# Stepwise mutation of a minibinder against an RNase H domain

The target is an RNase H type-1 domain-containing protein.

Target sequence: MIYTNSDGGARGNPGPGAIGVIVREEGKILSKYSAHIGKLVTNNIAEYEALIKALELAAKYTKDEITCFLDSELVVNQLLGKYRVRNANLLPLFLKVQKLQENFKAIKYKHVSRWDKFQQIADELLNEEFDKG

Starting binder sequence: QPEIVLTPAKRRANLERLLRYYESGGKAPEPLPIPPPKGKKAKEAEAADADGEEADPAEAVEMYRRVLQ

Here is the predicted structure of the unmutated complex.
């Protein structure tokens, strides 16, 4: 079973943004990724960008069911269809995720605490991008 | 409560409901059969999404149609 953990954040909201992503086969980490994503983004934009990268990477390992873990209750609920996406800046990213989901037979989205072991790895990758300066 | 599994059929159905909502200019009945979340967390999440500019309905329609092709 392929899992992803993704974390996005901005220093300032809005402000400079970065993402951290892992793809894992349960406990075995298969890929790590981090990057800057822009000078003036919100935390929610960064969370979507991180998930987009997670889906792109996961598609290299499987076309079956995946589970994606995020530390954003808002984004998870938007993806599950519990909340509408009304924000003009989030809508394009939400729809890009919908397109990327076509690569998989099924997807689960789960909210996870930032204290989760694997979510902390994604958070650490994100913070390392800000430390690179 | 129940674990939600997003299959291609469920994703497409959700997108088609949202498309109909935007095509109506927001006048169609609530497109998703998702009750509003109750409590403070739900209202805070809704407010956070609303802090930015709302998407233009005509532009949103074009974006949804492109994805649904």

All structures and binding effects described here were predicted by computation, and none was measured.

## Step 1. Positions 11, 30, 42 and 50

Mutating the binder's Arg11 to His, Glu30 to Leu, Ala42 to Gln and Ala50 to Val was predicted to be damaging. Arg11, in helix 1, had packed against target Gln101, and Glu30, in a loop, had formed a salt bridge with target Arg84. The variant could not be placed reliably on the target, so the cause remained unclear. The starting design stayed the incumbent, the best so far.

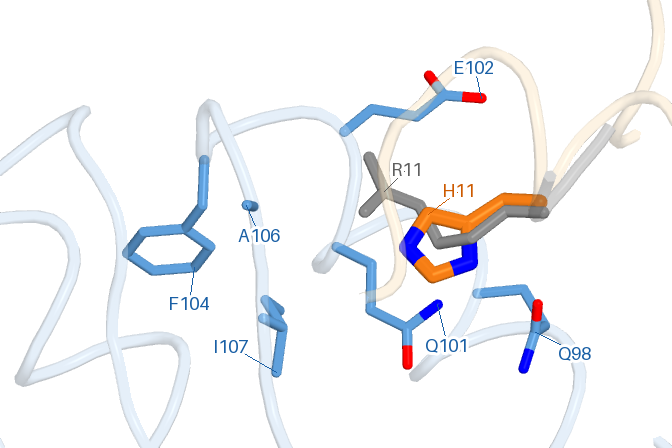
Arg11 to His near target Gln98 and Gln101, with the old side chain gray, the new one orange and target residues blue. These views use one predicted model apiece and draw its polar contacts as dashes; the text follows the consensus of the predictions, so the two can differ.

## Step 2. Positions 30, 45 and 50

Glu30 to Trp, Ala45 to Asp and Ala50 to Trp were predicted to be tolerated, with no clear change, and were not kept. Trp30 only grazed target Gly81 and Arg84, and neither other new residue made steady contact. The lost salt bridge therefore seemed dispensable.

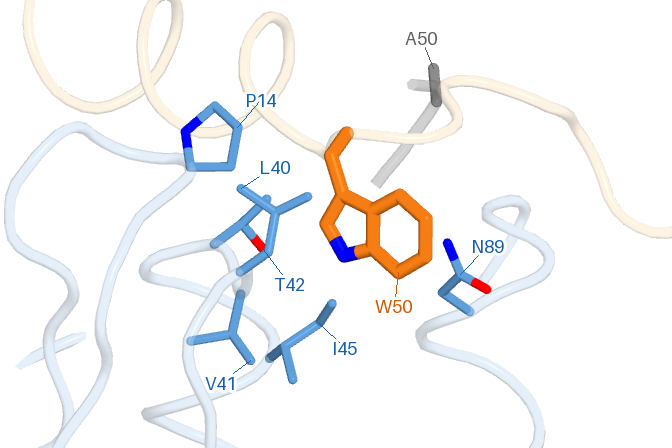
Ala50 to Trp with target Thr42, Ile45 and Asn89, the old binder overlaid on the new pose.

## Step 3. Positions 53, 55 and 67

Glu53 to Leu, Ala55 to Glu and Val67 to Ile were predicted to be damaging. In the incumbent, loop residues 53 and 55 made backbone hydrogen bonds with target Ala88 and Arg86, respectively, while Val67 in helix 3 met target Leu95. A charge may fit poorly where Ala55 had packed against target Ala88, but no trustworthy pose emerged to check this.

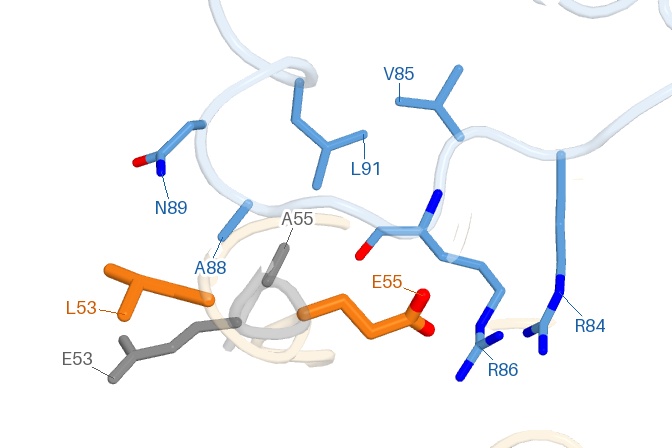
Ala55 to Glu and Glu53 to Leu beside target Arg86, Ala88 and Leu91.

## Step 4. Positions 15, 34 and 67

The combination of Leu15 to Lys, Ile34 to Gln and Val67 to Arg was predicted to be damaging. Leu15 had rested on target Gln98, Ile34 on target Gly81 and Lys82, and Val67 on target Leu95. Making these hydrophobic side chains polar or charged plausibly spoiled the packing, although the variant's pose was too uncertain to tell.

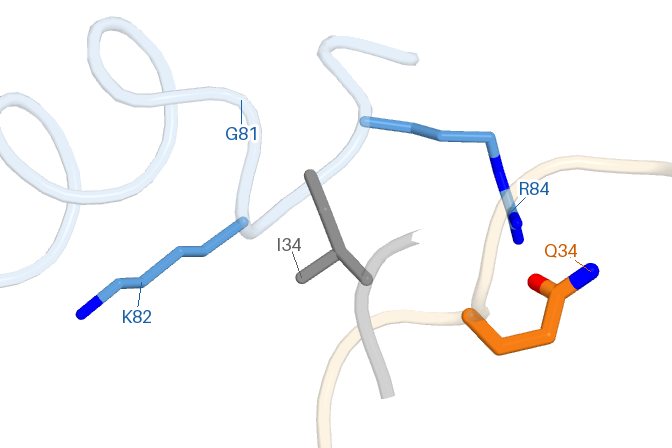
Ile34 to Gln near target Gly81, Lys82 and Arg84, the variant overlaid on the earlier pose.

## Step 5. Positions 11, 21 and 60

Arg11 to Lys, Tyr21 to Ile and Ala60 to Glu were predicted to be severely damaging. Lysine preserved the charge near target Gln101, but isoleucine removed the ring that had lain against target Arg84, and glutamate added charge where Ala60 had brushed target Leu91. No dependable complex was available to separate these effects.

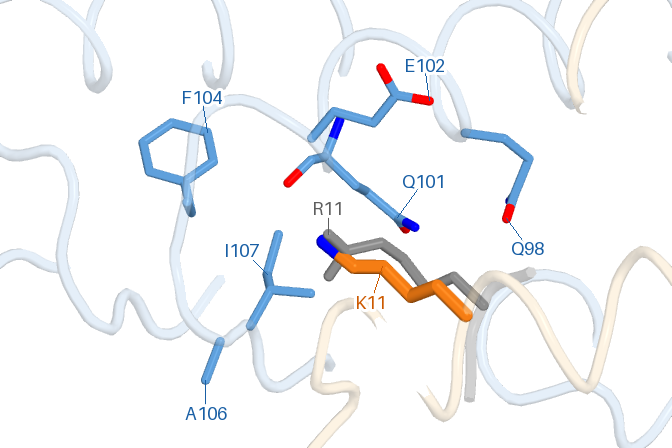
Arg11 to Lys near target Gln98, Gln101 and Glu102.

## Step 6. Positions 5, 30 and 64

Val5 to Thr, Glu30 to Pro and Tyr64 to Phe were predicted to be tolerated, and the incumbent stood. Thr5, shaped like valine, still packed against target Lys108. Phe64 still covered target Leu91 and Leu95, suggesting that the ring mattered more than the hydroxyl. Pro30 gave up the salt bridge to target Arg84, again without evident cost.

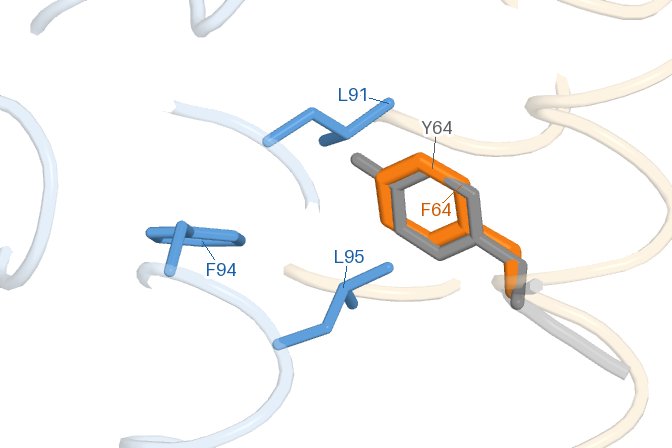
Tyr64 to Phe beside target Leu91, Phe94 and Leu95.

## Step 7. Positions 6, 7, 41 and 64

Together, Leu6 to Arg, Thr7 to Ile, Lys41 to Ser and Tyr64 to Phe were predicted to be severely damaging. The variant had no reliable pose. Leu6 had packed against target Leu80 and Tyr109 while pairing its backbone with target Ile107. Arginine in that hydrophobic site was the likeliest culprit, since Thr7 and Lys41 had scarcely met the target and Phe64 had been tolerated before.

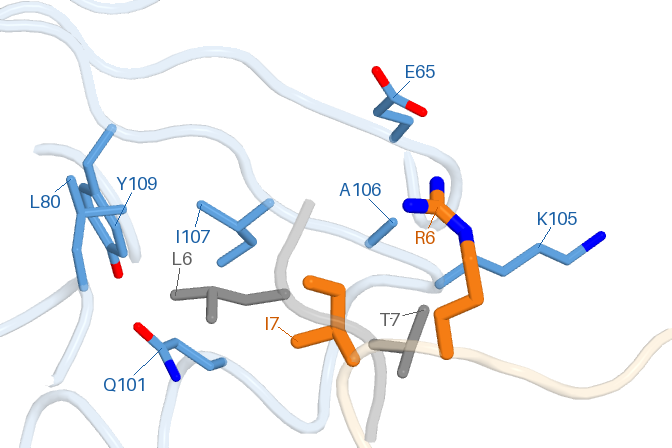
Leu6 to Arg and Thr7 to Ile near target Leu80, Ile107 and Tyr109, the variant overlaid on the earlier pose.

## Step 8. Positions 14, 18 and 52

Asn14 to Ile, Leu18 to Asn and Gly52 to Glu were predicted to be advantageous, and this variant became the incumbent. In helix 1, Ile14 packed against target Leu80 and Gly81, where asparagine had made no steady contact. Loop residue Glu52 gained packing and a hydrogen bond with target Asn87. These gains apparently outweighed the loss of Leu18's packing against target Arg84 and Phe94.

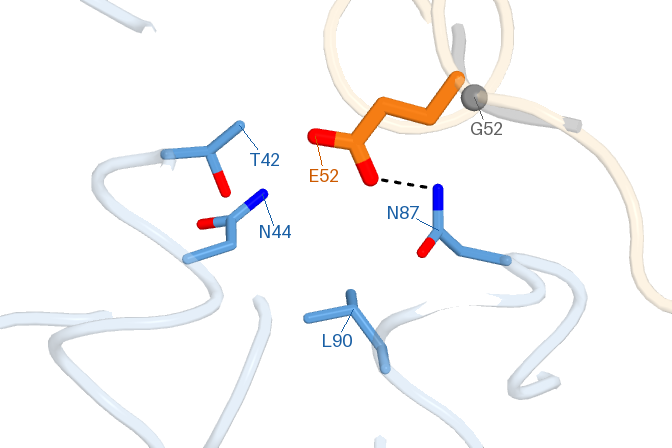
Gly52 to Glu near target Thr42, Asn44 and Asn87.

## Step 9. Positions 11, 18 and 32

Changing Arg11 to Phe, Asn18 to Ser and Leu32 to Val was predicted to be damaging. Phe11 spread across target Phe94, Gln98 and Gln101, but Ser18 made no steady contact, and Val32 traded target Arg84 for Gly81, Lys82 and Tyr83. The binder's Glu52 also lost its hydrogen bond to target Asn87. The added packing did not appear to compensate.

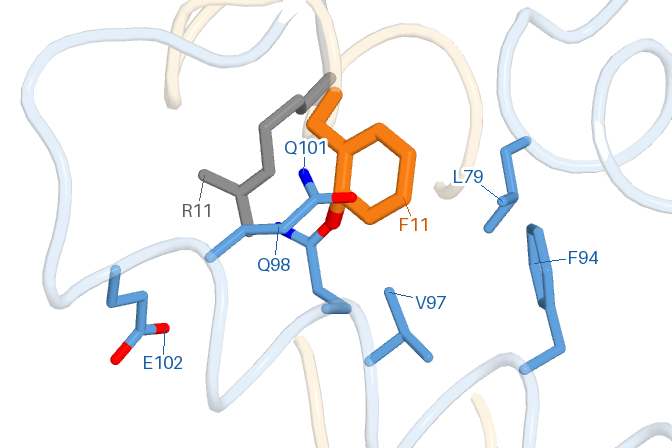
Arg11 to Phe beside target Phe94, Gln98 and Gln101.

## Step 10. Positions 14, 21, 49 and 54

Ile14 to Trp, Tyr21 to Asp, Asp49 to Thr and Glu54 to Asp were predicted to be damaging. Bulky Trp14 reached target Phe94 but left Leu80, and Asp21 lost the tyrosine's packing against target Arg84 and Arg86. Asp54 retained the salt bridge to target Arg86, while Thr49 lost only glancing contacts. The pose shifted and the binder's Tyr22 no longer bonded to the backbone of target Val85, suggesting that helix 1 was poorly seated.

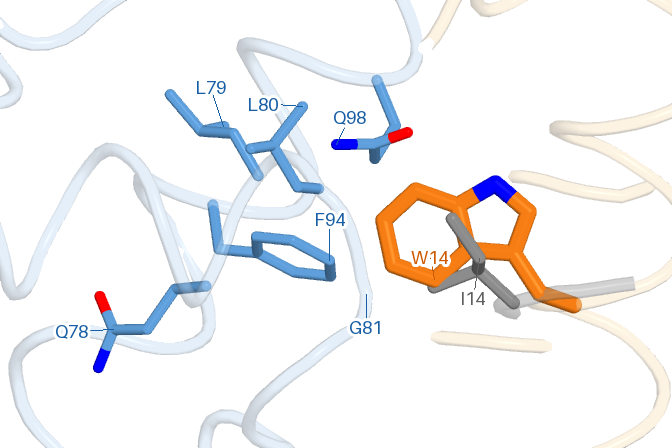
Ile14 to Trp near target Leu80, Gly81 and Phe94.

## Step 11. Positions 10, 32, 34 and 52

The set Lys10 to Gln, Leu32 to Pro, Ile34 to Leu and Glu52 to Gly was predicted to be damaging. Pro32 lost the packing against target Arg84, and Gly52 held target Asn87 only through a backbone hydrogen bond. Either could have contributed, whereas positions 10 and 34 had little or no contact before or after.

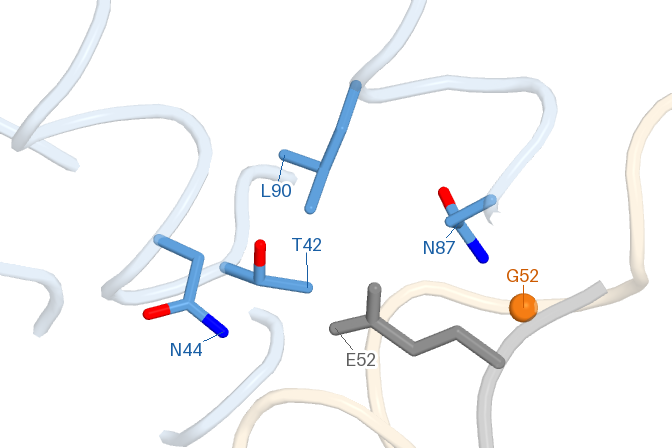
Glu52 to Gly near target Asn44 and Asn87.

## Step 12. Positions 15, 22 and 63

Leu15 to Arg, Tyr22 to Asn and Met63 to Phe were predicted to be damaging. Asn22 kept the hydrogen bond to target Val85, but Arg15 lost target Phe94. In helix 3, Phe63 left the patch of target Leu91, Pro92 and Leu95, which flexible methionine perhaps fitted better. The pose shifted, and although helix 1 gained contacts, binder residues 53 to 55 lost their bonds to target Arg86 and Ala88.

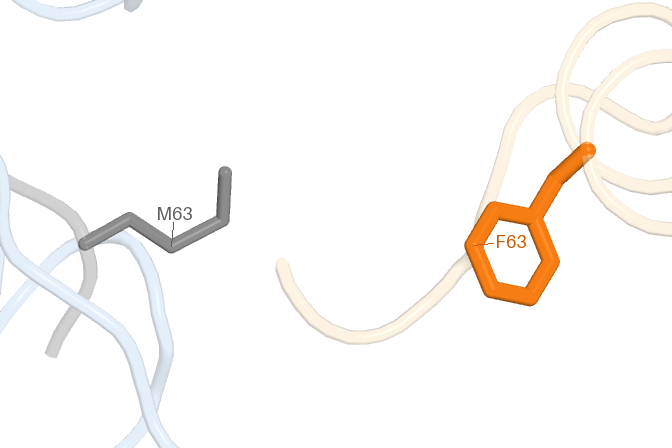
Met63 to Phe, the old binder overlaid on the new pose, with no target residue close enough to draw.

## Step 13. Positions 3, 21, 34 and 48

Glu3 to Asp, Tyr21 to Lys, Ile34 to Leu and Ala48 to Leu were predicted to be tolerated, leaving the incumbent in place. Asp3 preserved the salt bridges to target Lys108 and Lys110, and both leucines made only light contact. Lys21 still packed against target Arg84 despite their like charges. As the pose shifted, the binder's Asp51 bonded to target Thr42 and Asn87, possibly offsetting Glu52's lost hold on Asn87.

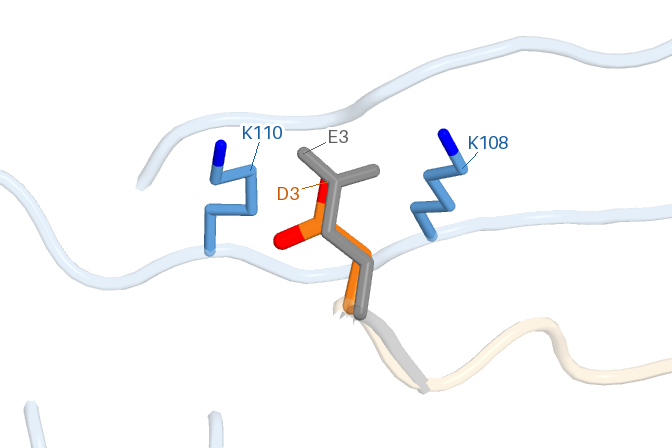
Glu3 to Asp beside target Lys108 and Lys110.

## Step 14. Positions 15, 45 and 53

Combining Leu15 to His, Ala45 to Glu and Glu53 to Ser was predicted to be severely damaging. His15 replaced packing against target Phe94 and Gln98 with a hydrogen bond to Gln98. Glu45, in helix 2, met target Asn43 instead of Tyr83, and Ser53 kept its backbone bond to target Ala88. Losing leucine's hydrophobic contact was a plausible cause, though the contacts hardly explained so large a drop.

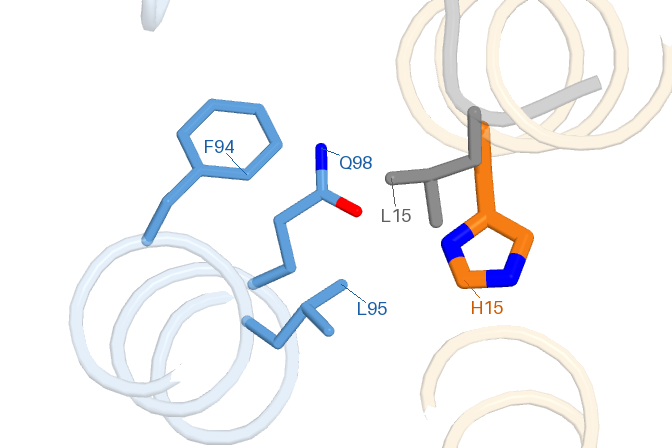
Leu15 to His beside target Phe94, Leu95 and Gln98.

## Step 15. Positions 43, 45 and 55

Lys43 to Glu, Ala45 to Glu and Ala55 to Val were predicted to be advantageous and were carried forward. Val55 kept its backbone bond to target Arg86 and extended its packing from target Ala88 to Arg86 and Leu91. The binder's Asp49 also gained a hydrogen bond to target Asn44. Neither glutamate made steady contact, so the larger hydrophobic side chain was the most direct explanation, though it was not tested alone.

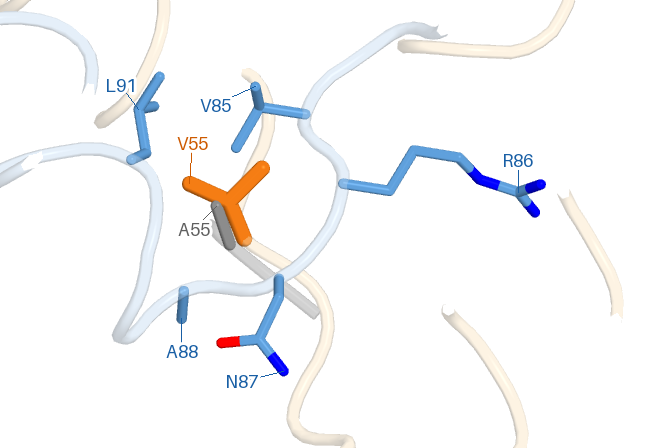
Ala55 to Val among target Arg86, Ala88 and Leu91.

## Step 16. Positions 15, 36, 42 and 46

Leu15 to Phe, Pro36 to Tyr, Ala42 to Thr and Glu46 to Gln were predicted to be damaging. Tyr36 packed against target Tyr83, while Thr42 and Gln46 made no steady contact. Phe15 only skimmed target Leu95 and Gln98, and both it and the binder's Tyr64 lost target Phe94. Leucine's shape, as well as its hydrophobicity, therefore seemed to matter.

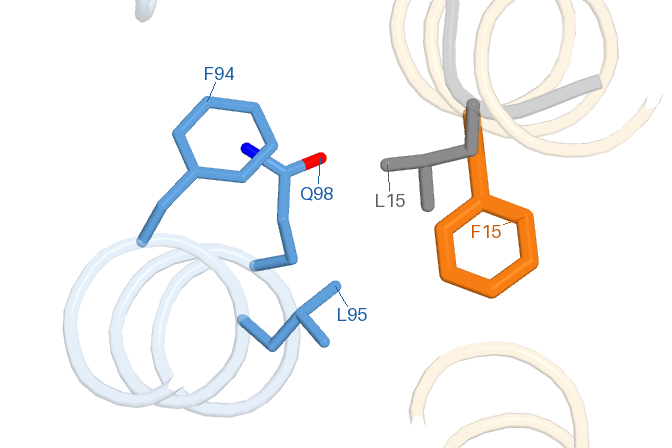
Leu15 to Phe near target Phe94, Leu95 and Gln98.

## Step 17. Positions 11, 17, 53 and 67

Arg11 to Gln, Arg17 to Asn, Glu53 to Pro and Val67 to Phe were predicted to be advantageous, giving a new incumbent. Gln11 exchanged packing for hydrogen bonds to target Gln98, including its backbone. Arg17 had bonded to target Gly81 but sat near the like charge of target Arg84, whereas neutral Asn17 hydrogen-bonded to Arg84, as Asn18 now did too. Pro53 kept the backbone bond to target Ala88 and added packing, and Phe67 reached beyond target Leu95 to Gln98 and Lys99. Any of these could have helped.

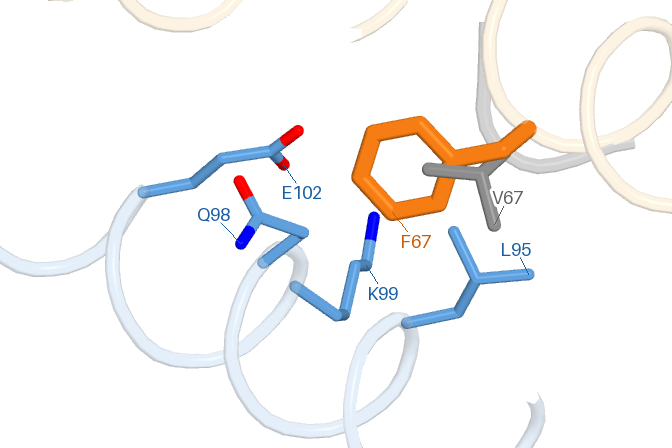
Val67 to Phe beside target Leu95, Gln98 and Lys99.

## The resulting design

The variant from step 17 was the best overall. It combined the mutations of steps 8, 15 and 17 and was predicted to be far better than the start, with a confidently modelled interface.

Final binder sequence: QPEIVLTPAKQRAILENNLRYYESGGKAPEPLPIPPPKGKKAEEEEAADADEPEVDPAEAVEMYRRFLQ

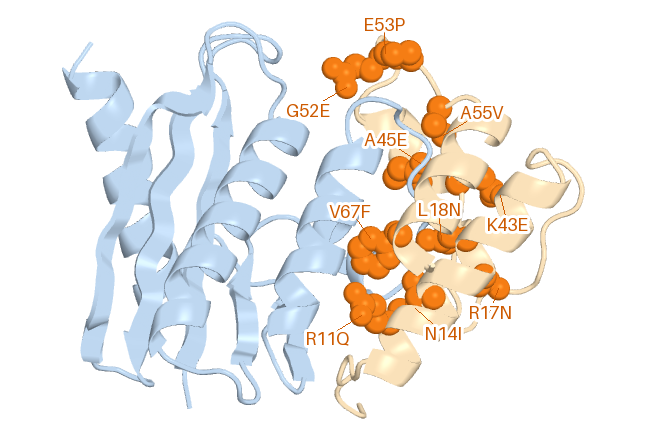
The final complex, with the target pale blue, the binder pale orange and side chains that differ from the start as orange spheres.

## What this target wants

With the caveat that mutations always came in groups, the predictions favored well-fitted hydrophobic side chains on two patches. Binder Leu6 and Ile14 covered target Leu80, while Leu15, Met63, an aromatic ring at 64 and Phe67 covered the target helix from Leu91 to Lys99. Beside them, binder Pro53 and Val55 combined compact packing with backbone bonds to target Ala88 and Arg86.

Around these patches, the predictions favored acidic binder residues at 3, facing target Lys108 and Lys110, and at 54, facing target Arg86. Hydrogen-bonding side chains suited the remaining sites: binder Gln11 for target Gln98, Asn17 and Asn18 for target Arg84, and Glu52 for target Asn87.

The predictions disfavored variants that put charge at binder positions 6, 55 or 67, placed bulky rings at 14 or 63, or replaced Leu15 with any residue tried.